# Substitutions in an antibody Fv designed against 5-hydroxyisourate hydrolase

The target was 5-hydroxyisourate hydrolase, an enzyme of uric acid breakdown.

Target sequence: MISTHILDTNLGKPAAQVEVKLFHAATHELIATAITNQDGRVSDFGIKNLGKGAYQLEFEVAPYFSSQQIKTFFPRVCIQFFIEDTNQHYHIPLLISPFAYSTYRGS

The site spanned strands, adjoining loops and a helical edge, and the binder was an antibody Fv.

Starting sequences: VH: QVQLQQWGAGLLKPSETLSLTCAVYGGSFKDGDWSWIRQPPGKGLEWIGEITGSGSTSYNPSLKSRVTMSVDTSKNQFSLKVSSVTAADTAVYFCARMPLTGRAMDVWGKGTTVTVSS VL: QSVLTQPPSASGTPGQRVSISCSGSSSVGDIRFVWWYQQLPGTAPKLLIFINDYRPSGVPDRFSGSKSGTSASLAISGLRSEDEADYYCAALLPLAPQWVFGTGTKVTVL

In silico complex, binder last:
């Protein structure tokens, strides 16, 4: 299954109320959308069966920063990743500030 | 497939503590966020508070001084306490699940009627 | 304190389109996301629309949501007698983990 966690490294706290969209990478078909909770998390997207292939998470970070009257370089952050084993959990965190981000495969 | 079953005392005297419990079936407590909502007779919905799968709580500021939510992970249950009740606390109380696919209250308990006598 | 305002009632005849508005007071701030719930008489609310315009599985496509600026709208096209219910919008306050429900709209099918 797919989860994420967003940390606002500018403020040192979780990023709540960030819209996160999951797509098939090849077709750009929208699979699911969610928003992060008060801990900055999406635990799953309500999807039971994802096949092998390439996927994309899109993080709508600009509205998050603009609601705090902070300008950002990024309209959104897009992260593509592979699913090879459909029985595994895939955790894809985002560390975000107004002008930088990083991601990794978490645990 | 997730189902919620709720229970608790339905008739209280002023100044008592309201205590309600909601049991989660067909899912794990850690797979969502969990809320209590109330509805006074003939009136609209009022959010009371939420507890996340990791145990973080948020409460309606108008109720915060009187409200405590807790979780019992071994029983897959979460609970609501409202202290110092008055007639204004008379309502149907619902528990609800908020899955992380949109932070929506997509599964609701059937409701528990709580009456605070005069 | 924070209030989402809806009209207290709306009505239509079968087959008509009914729209319900939802707007926040200035103290609510700019709402980014709106949810809609249907409550049939004597039952718990049911999720109808999430994140402005998404329908969960099992909700008929004659229900649609939209949001423009500080206000949101639920539309019911092809009104049916089973749509007679109370409808509530809900939102998360900006920068706060707090839910606010709308004042509610009773839809009557004439």
């Amino acid at each position: 299954m797919i989860s994420t966690h967003i940390l606002d490294t500018n403020l040192g706290k979780p990023a709540a109320q960030v819209e996160v969209k999951l797509f098939h990478a090849a077709t750009h078909e929208l699979i699911a959308t969610a928003i992060t909770n008060q801990d900055g998390r999406v635990s799953d997207f309500g999807i039971k069966n994802l096949g092998k292939g390439a996927y994309q998470l899109e993080f709508e970070v600009a509205p998050y920063f603009s609601s705090q009257q902070i300008k950002t370089f990024f309209p959104r952050v897009c992260i593509q990743f592979f699913i090879e084993d459909t029985n595994q959990h895939y955790h894809i965190p985002l560390l975000i500030s107004p002008f930088a981000y990083s991601t990794y495969r978490g645990s | 497939q997730v189902q919620l079953q709720q229970w608790g005392a339905g008739l209280l005297k002023p100044s008592e503590t309201l205590s309600l419990t909601c049991a989660v079936y067909g899912g794990s407590f850690k797979d969502g966020d969990w809320s209590w909502i109330r509805q006074p007779p003939g009136k609209g919905l009022e959010w009371i508070g939420e507890i996340t799968g990791s145990g973080s709580t948020s409460y309606n500021p108008s109720l915060k001084s009187r409200v405590t939510m807790s979780v019992d992970t071994s029983k897959n249950q979460f609970s609501l306490k409202v202290s110092s009740v008055t007639a204004a606390d008379t309502a149907v109380y619902f528990c609800a699940r908020m899955p992380l696919t949109g932070r929506a209250m997509d599964v609701w308990g059937k409701g528990t009627t709580v009456t605070v006598s005069s | 304190q924070s209030v989402l305002t809806q009209p207290p009632s709306a009505s239509g005849t079968p087959g008509q389109r009914v729209s319900i508005s939802c707007s926040g007071s200035s103290s609510v701030g700019d709402i980014r996301f709106v949810w809609w719930y249907q409550q049939l008489p004597g039952t718990a609310p049911k999720l109808l629309i999430f994140i402005n315009d998404y329908r969960p599985s099992g909700v008929p496509d004659r229900f649609s949501g939209s949001k423009s600026g500080t206000s949101a709208s639920l539309a019911i096209s092809g009104l049916r007698s089973e749509d007679e219910a109370d409808y509530y919008c809900a939102a998360l306050l900006p920068l706060a983990p707090q839910w606010v429900f709308g004042t509610g709209t009773k839809v009557t099918v004439l």

Numbering is sequential along each chain. Binder residues are marked heavy or light, and all others are the target's. All structures and changes in binding were computed, and none was measured.

Initially, heavy CDR1 and CDR2 hydrogen-bonded to N37, Q38 and D39, while heavy CDR3 lay against I35, N37, S43 and F45. The light chain hydrogen-bonded to Q17 and packed around I35. Each mutant was made from and compared with the current lead, at first the starting design.

## 1. Heavy E50Y + T57N

Heavy E50 hydrogen-bonded to Q38, which heavy T57 only grazed. Predicted binding was reduced, and the mutant was set aside. No reliable pose emerged, but a bulky tyrosine may have been unable to reproduce the glutamate's bond.

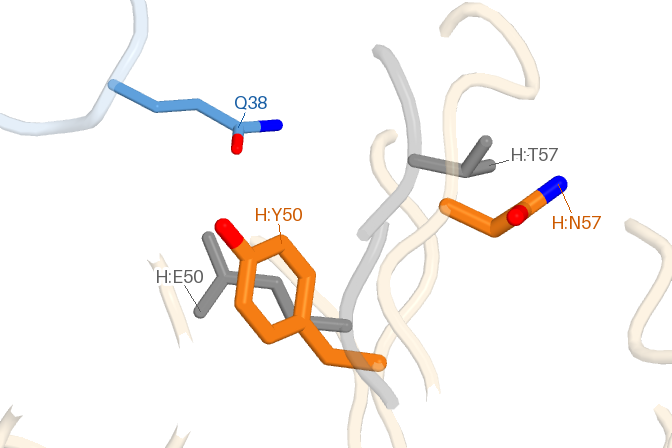
Heavy E50Y + T57N beside Q38, with old side chains gray, new ones orange and target residues blue. Only one of the repeated predictions is pictured each time, with dashes for its possible hydrogen bonds; the discussion ignores those that don't recur across predictions.

## 2. Heavy L100K + T101V

Heavy L100 rested against S43, and heavy T101 against F45. The mutant scored far below the current lead and could not be placed with confidence. Burying a lysine charge or losing the threonine hydroxyl could have been responsible.

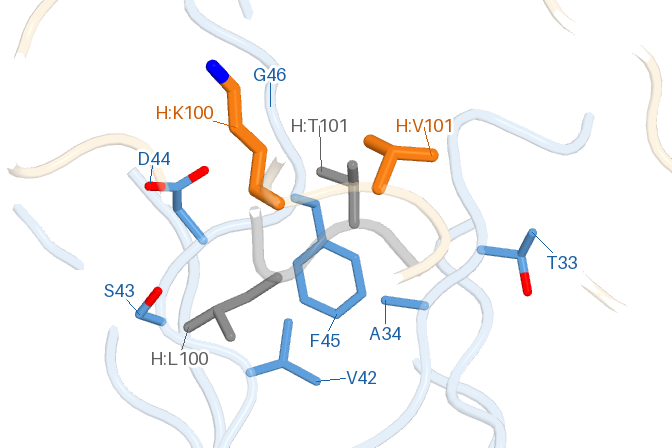
Heavy L100K + T101V near S43, D44 and F45.

## 3. Light R32V + P97Y

Light R32 hydrogen-bonded to the Q17 backbone and lay against P63, while light P97 brushed Q38. Predicted affinity was much lower, and the binding geometry was uncertain. Valine lacks arginine's reach and hydrogen-bond donors, a plausible cause, although the tyrosine may have contributed.

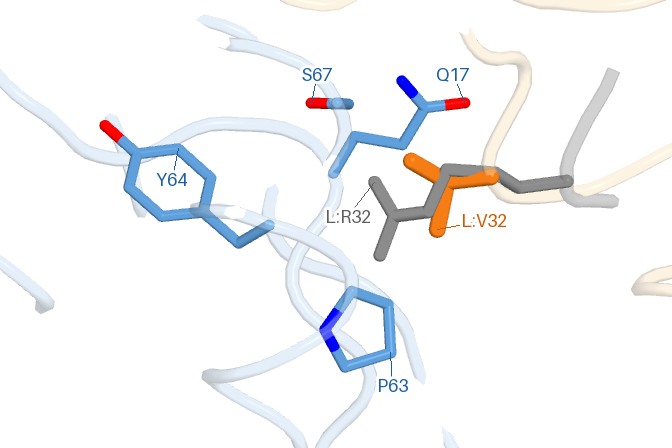
Light R32V near Q17 and P63.

## 4. Heavy K30R + light R32E

Heavy K30 had no steady contact, whereas light R32 spanned Q17 and P63. The predicted effect was strongly negative, with no dependable pose. Because the heavy substitution was conservative, light R32E was the likelier cause: a carboxylate cannot donate a hydrogen bond to a backbone carbonyl.

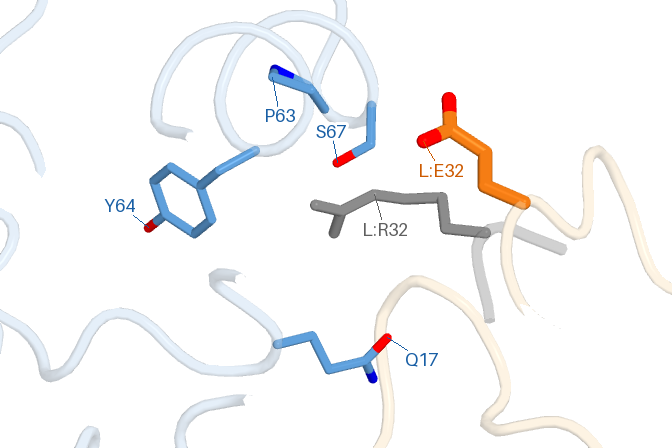
Light R32E laid onto the earlier design's pose, near Q17 and P63.

## 5. Heavy L100P + R103F

Heavy L100 touched S43, and heavy R103 lay across I35 and N37. This mutant was expected to be a far weaker binder. Its contacts could not be assigned, but proline may have distorted the loop, or a rigid ring may have fitted poorly in place of the flexible arginine.

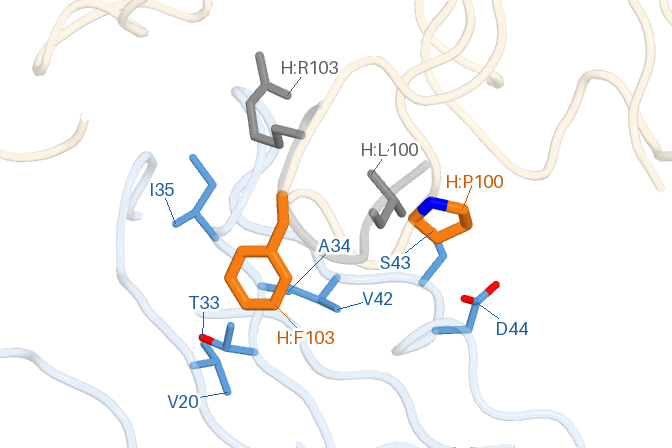
Heavy L100P + R103F laid onto the earlier design's pose, near I35 and S43.

## 6. Heavy L100Y + light Y54K

Heavy L100 contacted S43, and light Y54 covered L30 and T33. Predicted binding was improved, and the mutant became the current lead. Heavy Y100 packed against N37, R41, V42 and S43, and its backbone hydrogen-bonded to that of I35. Light K54 only skimmed T33, and heavy S58 lost its bond to Q38. The broader heavy CDR3 contact probably outweighed these losses, though neither substitution was tested alone.

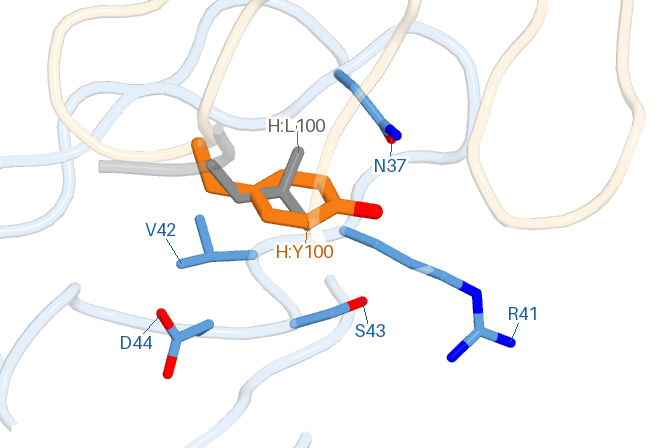
Heavy L100Y among N37, R41, V42 and S43.

## 7. Heavy Y100L + T101A

Heavy Y100 held the I35 backbone and touched N37 and R41 to S43, while heavy T101 met F45. Predicted affinity was lower, so the current lead was kept. Heavy L100 reached only N37 and S43, heavy A101 touched F45 and took over the I35 bond, and light K54 settled against T33. The leucine's smaller footprint may explain the decline.

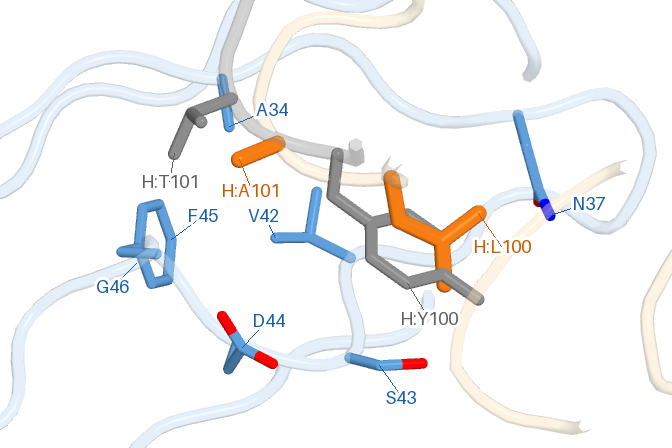
Heavy Y100L + T101A near N37, S43 and F45.

## 8. Heavy P99A + T101G

Heavy P99 made no lasting contact, and heavy T101 leaned on F45. The predicted effect was positive, and both substitutions were carried forward. Heavy A99 also stayed off the target. Heavy G101 gave up F45 and took the I35 backbone bond from heavy Y100, while heavy S58 regained its bond to Q38. Removing a proline and adding a glycine may have let the loop sit more comfortably against the strand.

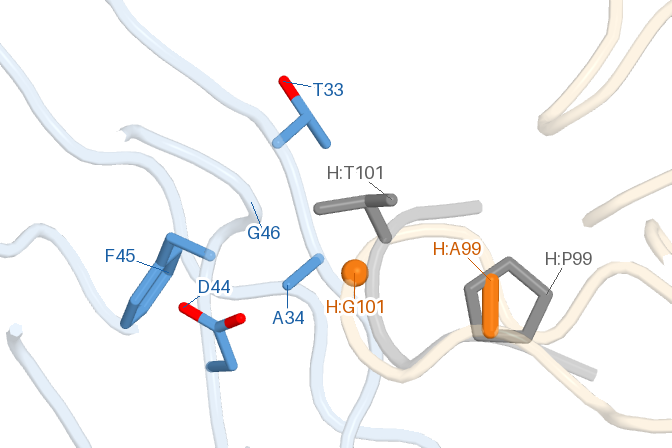
Heavy P99A + T101G near A34, D44 and F45.

## 9. Heavy S56Q + light R32T

Heavy S56 touched Q38 and hydrogen-bonded to D39, and light R32 bonded to the Q17 backbone. Predicted binding was sharply reduced, leaving no trustworthy pose. Glutamine may have been too long, and threonine too short, to preserve the respective bonds.

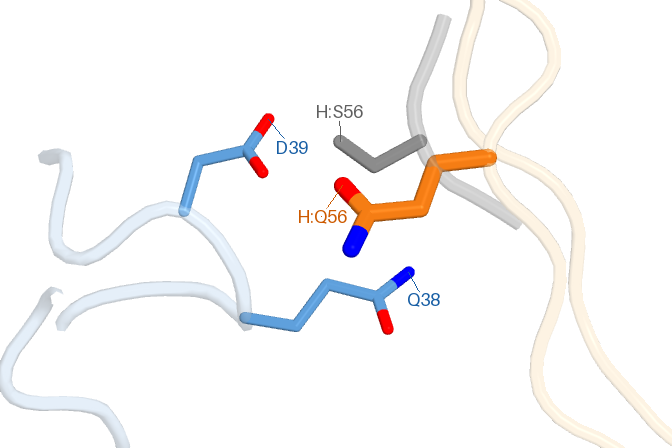
Heavy S56Q beside Q38 and D39.

## 10. Heavy S54H + light L95Y

In the current lead, heavy S54 grazed D39 and R41, and light L95 rested on Q68. The mutant scored below it and was dropped. Heavy H54 packed against R41, light Y95 shifted to S67, and heavy G101 gained a backbone bond to D44. These contacts did not readily explain the result.

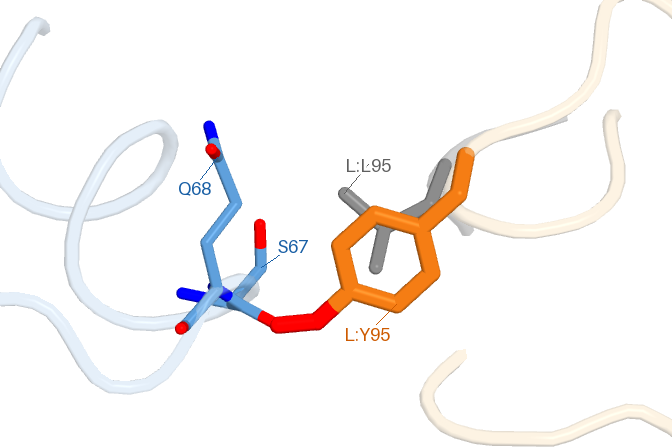
Light L95Y beside S67 and Q68.

## 11. Heavy G101Y + light K54T

Heavy G101 shared a backbone hydrogen bond with I35, and light K54 lightly contacted T33. Predicted affinity was far lower. Heavy Y101 lay against F45 and G46 without the I35 bond, and light T54 had no steady partner. The large ring probably displaced the loop from the strand, although the light substitution could have added to the loss.

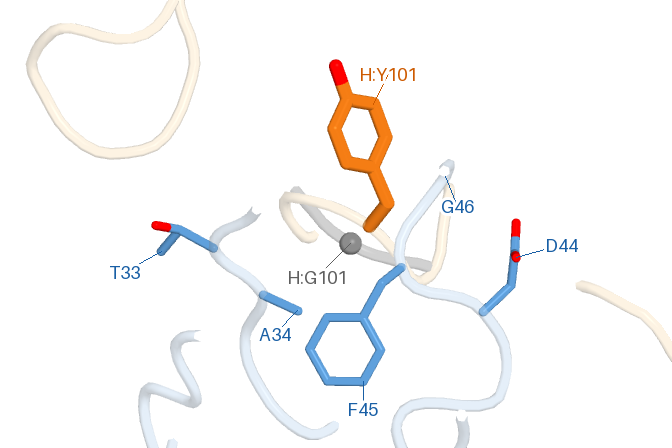
Heavy G101Y near F45 and G46.

## 12. Heavy R103V + light R32N

Heavy R103 covered I35 and N37, and light R32 engaged the Q17 backbone. A much weaker binder was expected from this pair, and its placement remained unresolved. Both replacements were uncharged and shorter than arginine, and may have fallen short of their partners.

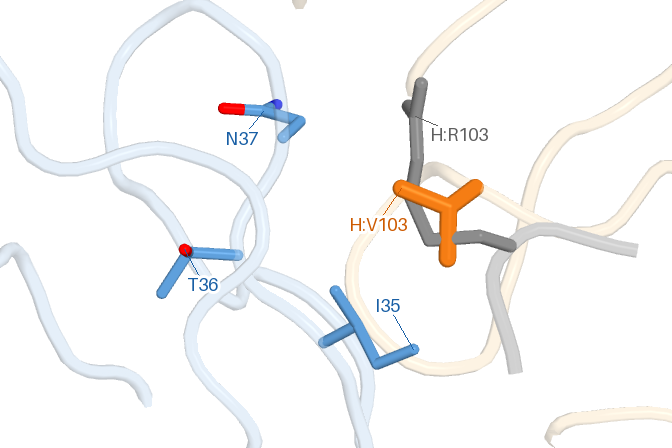
Heavy R103V beside I35, T36 and N37.

## 13. Light R32Y + F33N

Light R32 bonded to the Q17 backbone, and light F33 sat against E19 and I35. Predicted binding was greatly reduced, and no convincing complex was obtained. The pair probably removed both a polar anchor and the aromatic cover over I35.

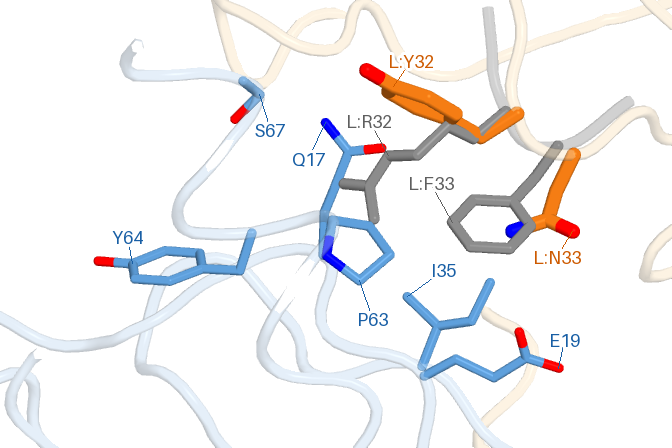
Light R32Y + F33N near Q17, E19, I35 and P63.

## 14. Heavy Y100S + light P97N

By this stage heavy Y100 packed only against S43, and light P97 against Q38. The mutant scored above the current lead and replaced it. Heavy S100 hydrogen-bonded to the S43 side chain and to the backbones of S43 and D44, while light N97 kept the Q38 contact. A small hydroxyl side chain plausibly suited this polar loop, though the asparagine's share was not isolated.

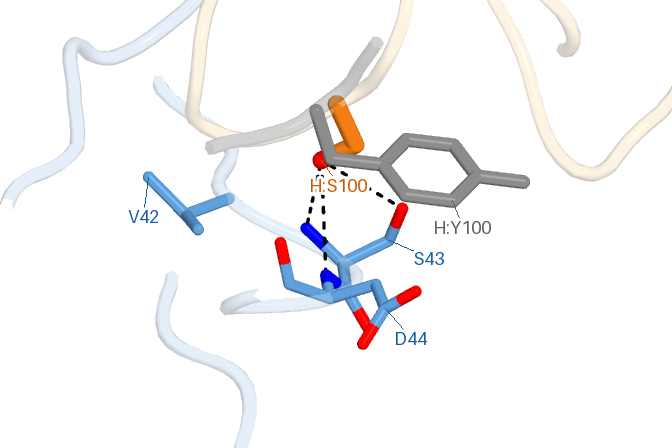
Heavy Y100S beside V42, S43 and D44.

## 15. Heavy G101R + R103K

Heavy G101 bonded to the I35 backbone, and heavy R103 packed across I35 and N37. The predicted effect was large and negative. Heavy R101 touched F45 but lacked the I35 bond, heavy K103 merely brushed I35 to N37, and light L95 lost Q68. Bulk at heavy position 101 may again have moved the loop, and lysine may have been a poor stand-in for arginine's flat guanidinium group.

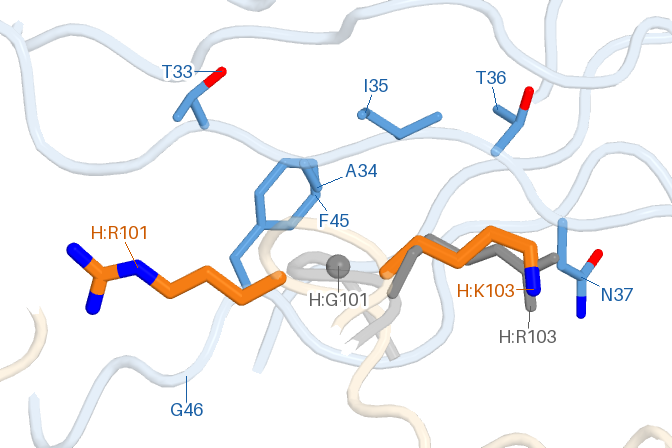
Heavy G101R + R103K near I35, N37 and F45.

## The overall best design and the target's preferences

Mutant 14 was the best design, with predicted binding greatly improved over the start. It carried heavy P99A + L100S + T101G and light Y54K + P97N, and its interface was modelled with confidence.

Final sequences: VH: QVQLQQWGAGLLKPSETLSLTCAVYGGSFKDGDWSWIRQPPGKGLEWIGEITGSGSTSYNPSLKSRVTMSVDTSKNQFSLKVSSVTAADTAVYFCARMASGGRAMDVWGKGTTVTVSS VL: QSVLTQPPSASGTPGQRVSISCSGSSSVGDIRFVWWYQQLPGTAPKLLIFINDKRPSGVPDRFSGSKSGTSASLAISGLRSEDEADYYCAALLPLANQWVFGTGTKVTVL

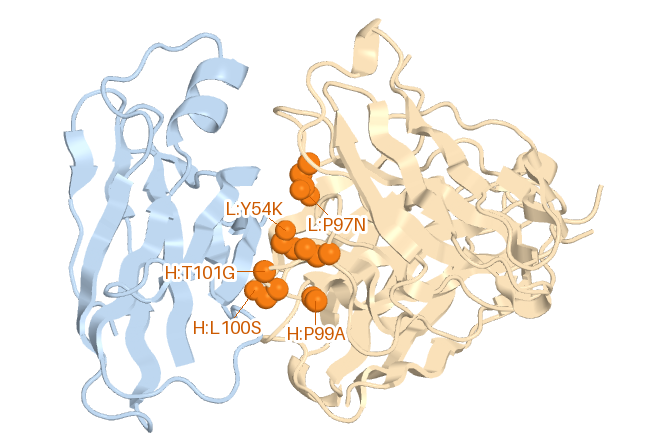
The final complex, with the target pale blue, the binder pale orange and side chains that differ from the start as orange spheres.

The predictions favored small residues in heavy CDR3: serine at heavy position 100 to bond with S43 and D44, and glycine at heavy position 101 to meet the I35 backbone. Around the hydrophobic I35, they favored packing by heavy R103 and light F33, W35 and I51. The polar stretch from N37 to D39 was matched by acidic and hydroxyl side chains at heavy D33, E50, T52, S54, S56 and S58. Q17 was held by light R32 and the backbones of light L93 and A96.

The predictions disfavored replacing light R32 or heavy R103, placing bulk at heavy position 101, and enlarging the heavy CDR2 residues facing Q38 and D39. Because every mutant carried two substitutions, these preferences for individual positions remained inferences.